Mutating an antibody Fv against a benzoate catabolism regulator

The starting design is an antibody Fv that sits on a mostly helical face of an anaerobic benzoate catabolism transcriptional regulator from Bacillota. Every structure and binding effect here is computed, and none is measured.

Target sequence: MQNDKVGSIIRKARLAHNMTQKQLADKMDISDKAISKWECGAGKPDICLILELSNVLGIDVRELLKVYEKS

Starting design: VH: EVQLLESGGGLVQPGGSLRLSCAASGFISGFGYMNWVRQAPGKGLEWVSSIFIPTGSTYYADSVKGRFTISRDNSKNTLYLQMNSLRAEDTAVYYCAGENRSLSMDVWGQGTTVTVSS VL: DIQMTQSPSSLSASVGDRVTITCRSSQRVFFFLNWYQQKPGKAPKLLIFVADTLQSGVPSRFRGSGSETDFTLTISGLQPEDSATYYCQQSISYPLTFGGGTKVEIK

Computed backbone of the complex, before any changes:
Amino acid sequence: MQNDKVGSIIRKARLAHNMTQKQLADKMDISDKAISKWECGAGKPDICLILELSNVLGIDVRELLKVYEKS
Amino acid sequence: EVQLLESGGGLVQPGGSLRLSCAASGFISGFGYMNWVRQAPGKGLEWVSSIFIPTGSTYYADSVKGRFTISRDNSKNTLYLQMNSLRAEDTAVYYCAGENRSLSMDVWGQGTTVTVSS
Amino acid sequence: DIQMTQSPSSLSASVGDRVTITCRSSQRVFFFLNWYQQKPGKAPKLLIFVADTLQSGVPSRFRGSGSETDFTLTISGLQPEDSATYYCQQSISYPLTFGGGTKVEIK
Repeated sequence: MQNDKVGSIIRKARLAHNMTQKQLADKMDISDKAISKWECGAGKPDICLILELSNVLGIDVRELLKVYEKS
Repeated sequence: EVQLLESGGGLVQPGGSLRLSCAASGFISGFGYMNWVRQAPGKGLEWVSSIFIPTGSTYYADSVKGRFTISRDNSKNTLYLQMNSLRAEDTAVYYCAGENRSLSMDVWGQGTTVTVSS
Repeated sequence: DIQMTQSPSSLSASVGDRVTITCRSSQRVFFFLNWYQQKPGKAPKLLIFVADTLQSGVPSRFRGSGSETDFTLTISGLQPEDSATYYCQQSISYPLTFGGGTKVEIK
């Protein structure tokens, strides 16, 4: 549930920057399979990547950090 | 390096309004967030409000929600706090703080004092 | 809301002493924990961010440690200019919250 919401935030921000999943992955030096998993809610970003992801995409990092909240 | 200077504090009666300003010596677009933090006399620090600079999304402490409005004017490099329906418990020094990419407030103004008293 | 509990509320120590201040969060904050120093009549100053990283210009006698919910600020070799109030602050979620502060006094 939180993964789906966070995945949607990532996807919307990436598309607003006119980036492919591969382009975002290249900027972060990670696999585009990781981006795909996050965006579809099949996984969550490593906590160590959250700050970089928010910086690259210009999104509120605390919205991404919600994926680590207890529900 | 950006420097911050608050102004607009003063003495006001309960129910009154004040508008605080925080002038920046450089572009506030270089921060991720701008914050207002207050400190009542002899008390600790209390977060009041944040604005996320890239999108303009705003956030408020429950104690001020509905009464205070954070805003910015990028063309003037200025952050504002509109304070309405002021109460005695809003009496404090109000600090403006810039927040960096590591989610820490690394630039602070010197503060402006708001006193709400009959 | 995440409550930040700081201990002790005050302490008195001599120049050269080792001082330890603790900060405990009511929920997991991982490494999103900052320390600020505030001297009387002055604005707070960032000391340590992301739990253990010194801000530029901060003396190496200051050390941050901990993660998750339990954090420590250590001053090794206390100096007269370290007389101040120290605050921890979690930065993971709104509302952002500070500890109650620890006033450090020189004997």

Numbering runs sequentially along each chain rather than following an antibody scheme. Binder residues are marked VH or VL, and all others belong to the target.

VH Y33, F52 and Y59 gather around the target loop at I59 and D60, while VH R101 meets N55. VH E99 and L103, with VL S91, Y94 and L96, surround target R62. VL F30, F31 and F32 lie against target I47. Each trial mutates the template, meaning the best design so far, and is compared with it.

Trial 1. If we introduce VH E99→T and VL Y94→N, should we expect improvement? VH E99 forms a salt bridge with target R62, and VL Y94 hydrogen-bonds to and packs against the same arginine. Prediction: No, expect a decline. The variant cannot be placed reliably on the target. Weakening two partners of R62 at once is a plausible cause.

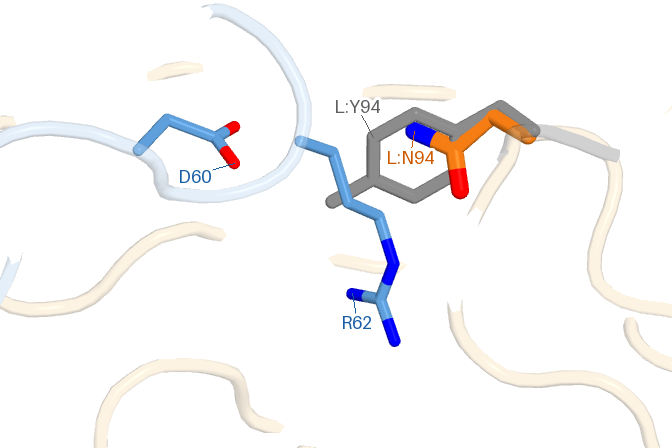
VL Y94→N overlaid on the template pose near target D60 and R62, with the old side chain gray, the new one orange and target residues blue. Each close-up shows one of several predicted models, with close polar atoms joined by dashes; only those that persist from model to model count as bonds in the text.

Trial 2. Can we order VH Y59→D and VL L96→G without worrying about binding? VH Y59 hydrogen-bonds to target D60, and VL L96 rests against R62. Prediction: No, binding likely drops. No dependable pose emerges. The aspartate may repel D60, while glycine leaves no side chain to support R62.

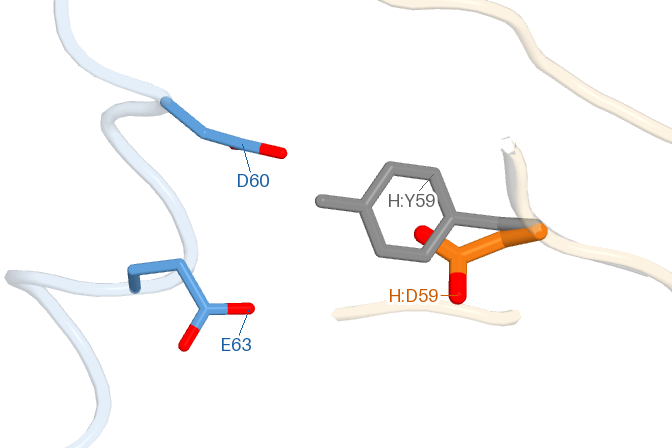
VH Y59→D overlaid on the template pose near target D60 and E63.

Trial 3. Before VL S93→A goes on the order sheet, does it hurt binding? The serine only grazes target R62 and E69. Prediction: No, it is essentially neutral. Alanine makes no lasting contact, which suggests the hydroxyl contributes little. The starting design remains the template.

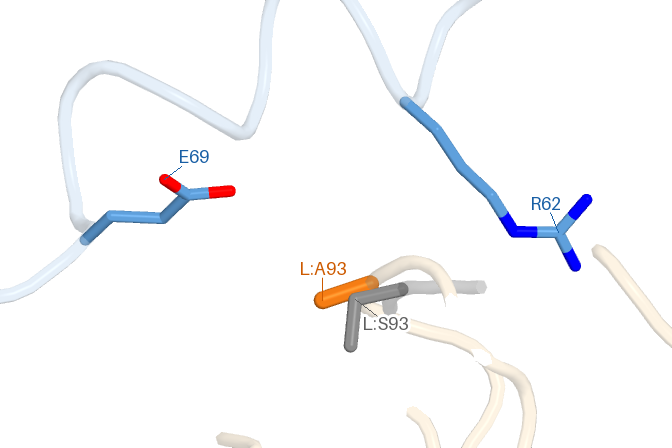
VL S93→A with target R62 and E69.

Trial 4. How does VH L103→R with VL F30→K, F31→Y and S93→G compare with the template? VH L103 packs against target L51, V61 and R62. Both phenylalanines touch I47, VL F30 also reaches Y68, and VL S93 is peripheral. Prediction: It probably underperforms by a wide margin. Its position on the target is uncertain. An arginine pushed between nonpolar residues and R62 is one suspect among four mutations.

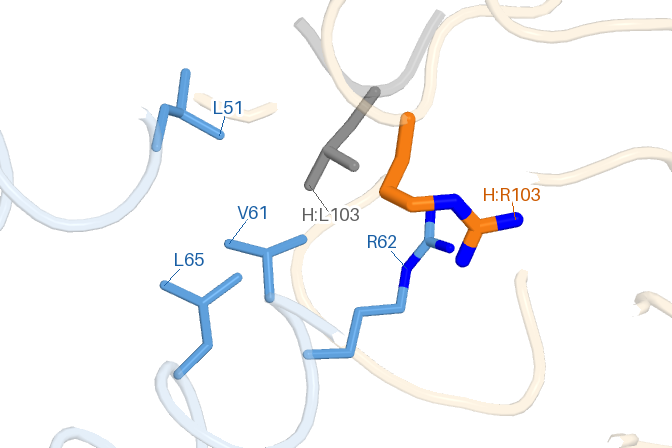
VH L103→R overlaid on the template pose near target L51, V61, R62 and L65.

Trial 5. What do VH F52→V, E99→T, R101→L and L103→V do to binding strength? In order, the old residues cover target I59 and D60, pair with R62, hydrogen-bond to N55, and pack against L51, V61 and R62. Prediction: Binding strength decreases. No trustworthy pose is found, perhaps because smaller side chains give up both packing and polar bonds.

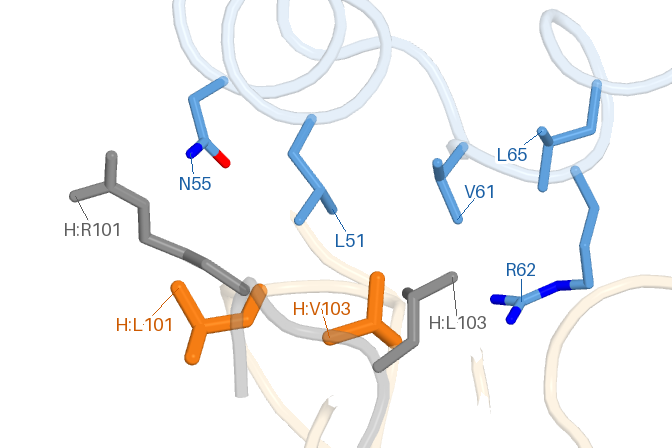
VH L103→V and R101→L with target L51, N55, V61, R62 and L65.

Trial 6. If we introduce VH Y33→H and VL Y94→E, should the binder improve? VH Y33 packs against target D60 and V61, hydrogen-bonding to D60 and the V61 backbone. VL Y94 packs against and hydrogen-bonds to R62. Prediction: Yes, improvement is expected. VH H33 hydrogen-bonds to D60 and R62, and VL E94 forms a salt bridge with K66, though it lies near the acidic D60 and E63. VL F30 shifts from Y68 to E69. The new charge pair may help, but neither mutation is tested alone. This becomes the template.

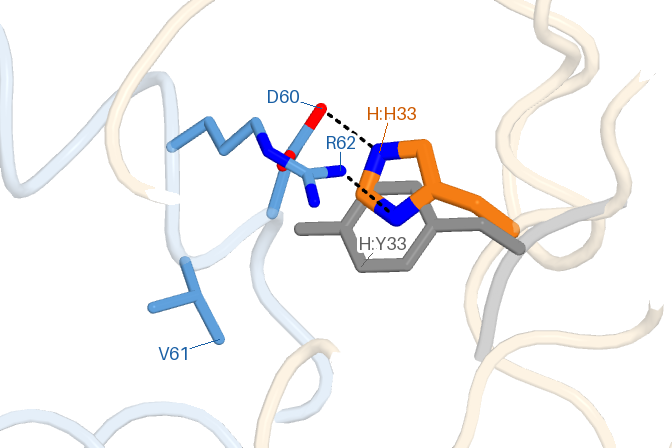
VH Y33→H with target D60, V61 and R62.

Trial 7. Can we safely order VH H33→Y, I53→L and R101→Y with VL S93→A? VH H33 bonds to target D60 and R62, VH I53 has no stable contact, VH R101 leans on N55, and VL S93 brushes R62. Prediction: Yes, binding should improve. The restored VH Y33 hydrogen-bonds to D60 and the backbone of V61 and R62, while VH Y101 spreads over S54, N55 and V61. VH L53 and VL A93 add no contacts. Elsewhere, VH P54 meets G58, and VL E94 moves clear of D60 and pairs with R62. Broader aromatic packing may explain the gain, though the credit cannot be divided. All four mutations enter the template.

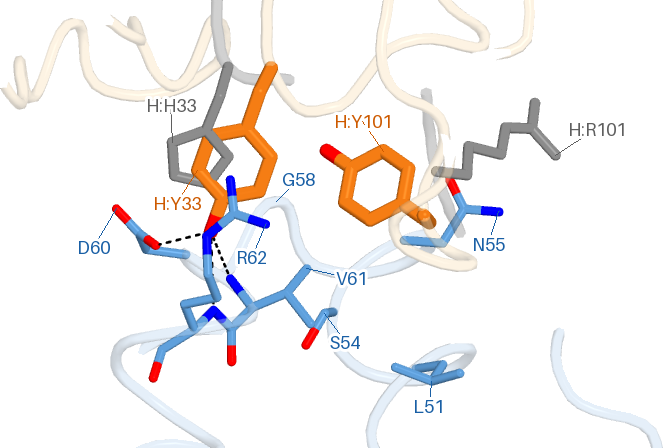
VH H33→Y and R101→Y with target S54, N55, D60, V61 and R62.

Trial 8. Before we order VH F52→W and P54→G with VL F30→L and L96→Y, do they hurt binding? VH F52 covers target G58 to D60, VH P54 touches G58, VL F30 contacts I47 and E69, and VL L96 supports R62. Prediction: Yes, binding suffers badly. VH W52 keeps the loop contacts, but VH G54 loses G58 and VL L30 only skims E69. VL Y96 and VH S50 gain hydrogen bonds to R62, which loses VH L103, VL S91 and VL E94 as partners. The bulkier VL Y96 may disturb the arginine's pocket.

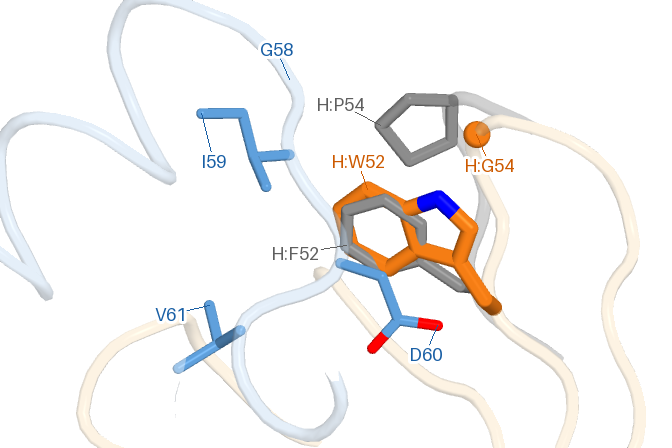
VH F52→W and P54→G with target G58, I59, D60 and V61.

Trial 9. How do VL I92→T and L96→I fare against the template? VL I92 lightly touches target R62, L65 and E69, and VL L96 packs against R62. Prediction: They probably underperform it. VL T92 packs against L65 and VL I96 still meets R62, yet VH Y33 loses its V61 packing and both backbone hydrogen bonds. Small shape changes in VL seem to unsettle VH's fit.

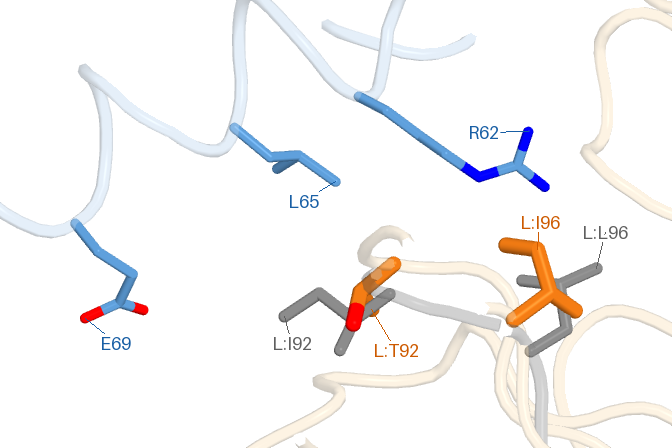
VL I92→T and L96→I with target R62, L65 and E69.

Trial 10. How does binding strength respond to VH Y101→L with VL F30→S, I92→Y and L96→D? VH Y101 covers target S54, N55 and V61, VL F30 meets I47 and E69, VL I92 is marginal, and VL L96 supports R62. Prediction: Binding strength falls sharply. The Fv adopts another pose, with VH L101 at G58, VL S30 just reaching S8, VL Y92 making a backbone hydrogen bond with K12, and VL D96 out of contact. Too little packing probably remains to hold the original orientation.

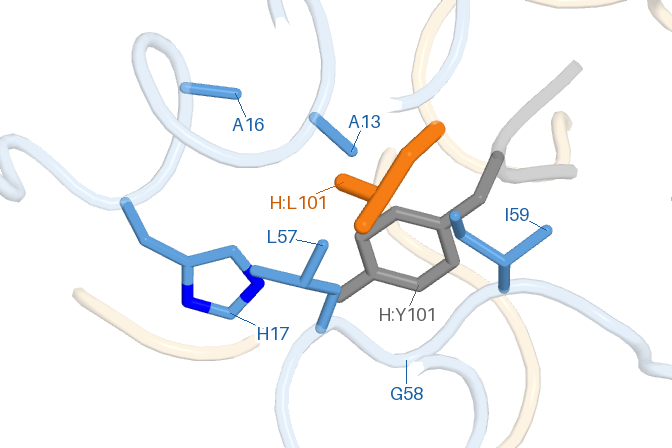
VH Y101→L, with the old binder overlaid on the new pose, near target A13, A16, H17 and G58.

Trial 11. Should we expect improvement from VL I92→R and E94→V? VL I92 grazes target R62, L65 and E69, while VL E94 forms a salt bridge with R62 close to E63. Prediction: No, expect a decline. VL R92 makes only glancing contacts, VL V94 hardly reaches R62, and VH Y33 again loses its V61 packing and backbone bonds. The salt bridge may be worth more than relief from E63's like charge.

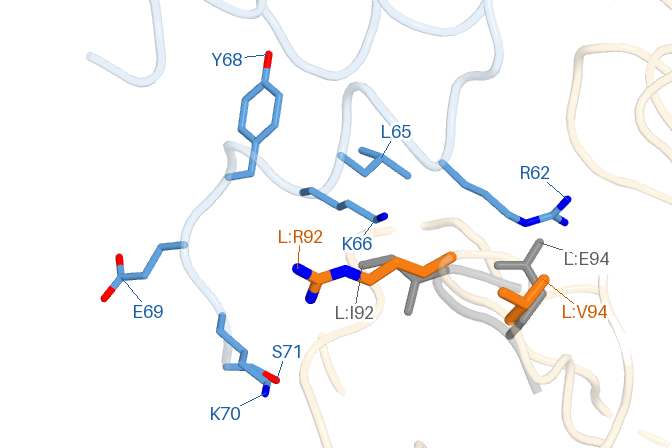
VL I92→R and E94→V with target R62, L65, K66 and E69.

Trial 12. Can we order VL F30→R without risking binding? The phenylalanine packs against target I47 and E69. Prediction: Yes, binding should improve. Arginine keeps both contacts and adds a salt bridge to E69, as does the neighbouring VL R28, although VH Y59 loses a hydrogen bond to E63. Arginine's long stem and positive tip appear to suit this partly nonpolar, partly acidic spot. VL R30 joins the template.

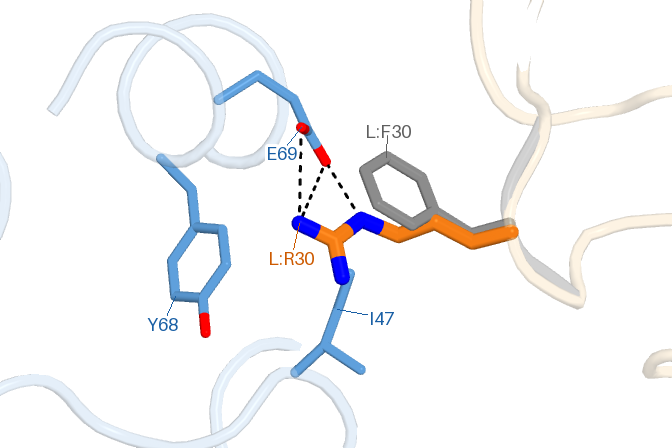
VL F30→R with target I47, Y68 and E69.

Trial 13. Would ordering VH Y101→L and S102→L with VL R30→D and E94→L cost us binding? VH Y101 covers target S54, N55 and V61, VH S102 has no steady contact, and VL R30 and E94 pair with E69 and R62. Prediction: Yes, binding suffers greatly. The pose changes, putting VH L101 on I59, E63 and L64 and VH L102 on K12 and A13, while VL D30 and L94 disengage. Losing two salt bridges and an aromatic contact probably releases the original pose.

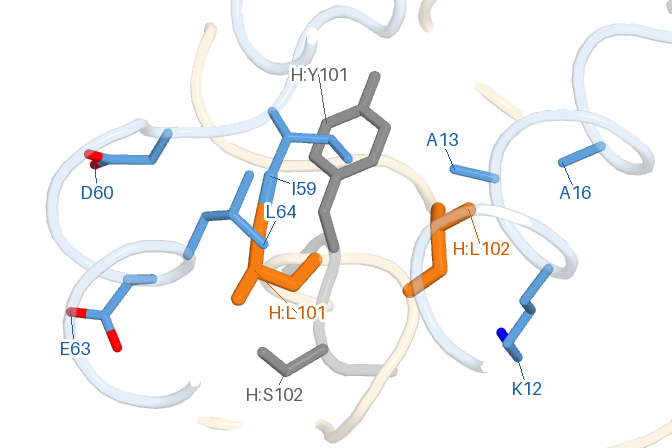
VH Y101→L and S102→L, with the old binder overlaid on the new pose, near target K12, A13, I59, E63 and L64.

Trial 14. How does VH G32→F, P54→R and Y101→R with VL R30→F measure up to the template? VH G32 has no stable contact, VH P54 touches target G58, VH Y101 covers S54, N55 and V61, and VL R30 meets I47 and E69. Prediction: It probably falls far short. VH F32 takes over the tyrosine's patch, VH R101 bonds to N55, and VH R54 stays on G58. However, both salt bridges to E69 vanish, VH Y33 leaves V61 and VH L103 leaves R62. Covering the patch from another position apparently cannot offset these losses.

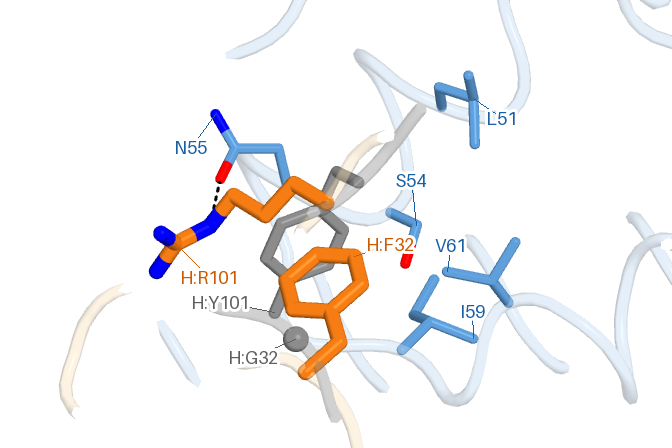
VH Y101→R and G32→F with target S54, N55 and V61.

Trial 15. What happens to binding strength with VH F52→W, S57→A and E99→K plus VL R30→Y? VH F52 covers target G58 to D60, VH S57 brushes D60, and VH E99 and VL R30 pair with R62 and E69. Prediction: Binding strength drops steeply. No reliable complex emerges. Lysine facing R62 would turn attraction into repulsion, though the other mutations may contribute.

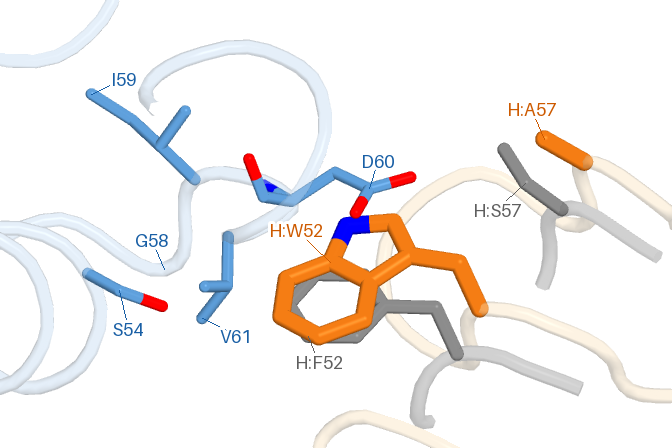
VH F52→W and S57→A with target G58, I59 and D60.

Trial 16. If we introduce VH Y33→L, should the binder improve? The tyrosine packs along target D60 to R62, hydrogen-bonding to D60 and the backbone of V61 and R62. Prediction: No, expect a large decline. The Fv finds no convincing pose. Unlike tyrosine or histidine, leucine has neither a ring nor a hydrogen-bonding side chain, and this site seems to need one or both.

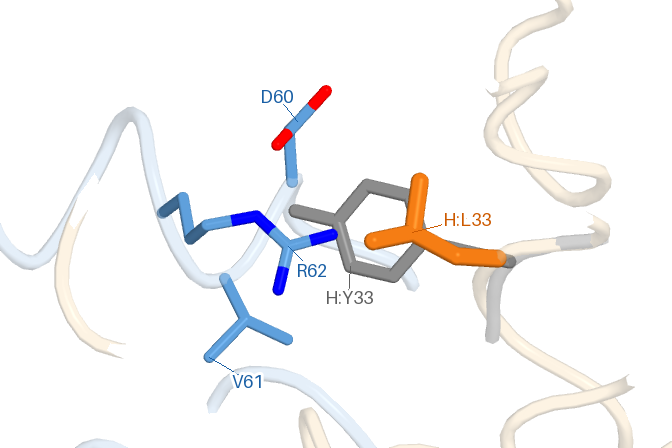
VH Y33→L overlaid on the template pose near target D60, V61 and R62.

Trial 17. Can we order VH Y101→D without worrying about binding? The ring lies across target S54, N55 and V61. Prediction: No, binding likely drops a long way. Aspartate touches only N55, and VH L103 loses R62, although VH Y59 regains its bond to E63. A short, charged side chain seems unable to cover this patch.

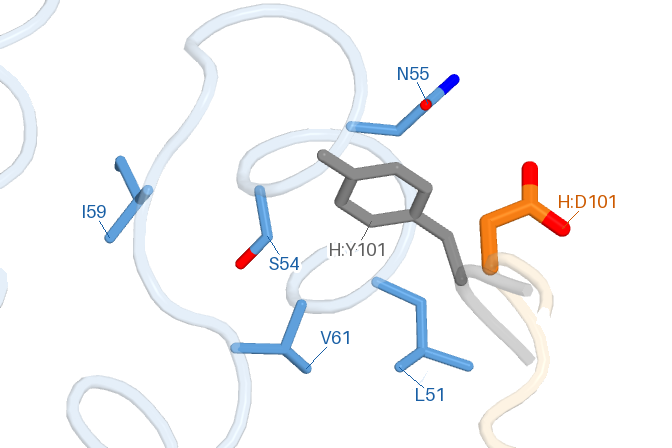
VH Y101→D with target L51, S54, N55 and V61.

The best design overall comes from trial 12. It differs from the start by VH I53→L and R101→Y and VL F30→R, S93→A and Y94→E. It is predicted to bind far better than the start, with a confidently modelled interface.

Final design: VH: EVQLLESGGGLVQPGGSLRLSCAASGFISGFGYMNWVRQAPGKGLEWVSSIFLPTGSTYYADSVKGRFTISRDNSKNTLYLQMNSLRAEDTAVYYCAGENYSLSMDVWGQGTTVTVSS VL: DIQMTQSPSSLSASVGDRVTITCRSSQRVRFFLNWYQQKPGKAPKLLIFVADTLQSGVPSRFRGSGSETDFTLTISGLQPEDSATYYCQQSIAEPLTFGGGTKVEIK

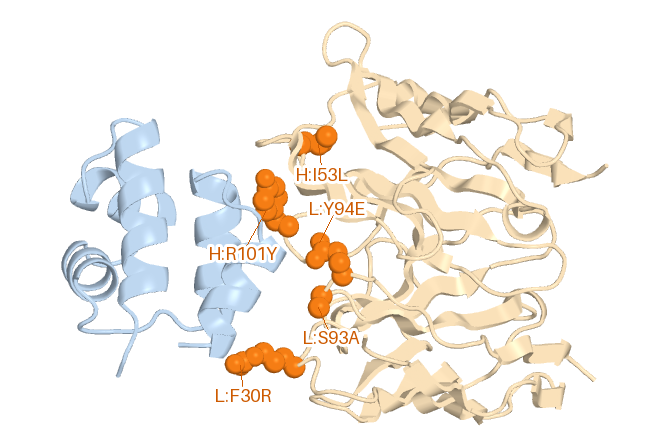
The final complex, with the target pale blue, the binder pale orange and side chains that differ from the start as orange spheres.

The predictions favor a binder that encloses target R62, with acidic side chains at VH 99 and VL 94, leucines at VH 103 and VL 96, and a backbone hydrogen bond from VL S91. Target D60 and its neighbours suit a hydrogen-bonding ring at VH 33, flanked by VH F52 and Y59. The S54, N55 and V61 patch favors a broad side chain such as tyrosine at VH 101. VL F31 and F32 cover the nonpolar surface around target I47, and arginine at VL 30 bridges from there to E69. VL 93 accepts serine or alanine.

Single mutations give the firmest evidence, favoring VL R30 and warning against leucine at VH 33 or aspartate at VH 101. The combined mutations suggest also avoiding positive charge beside target R62, acid facing D60 or E69, and reshaping of the pocket around R62.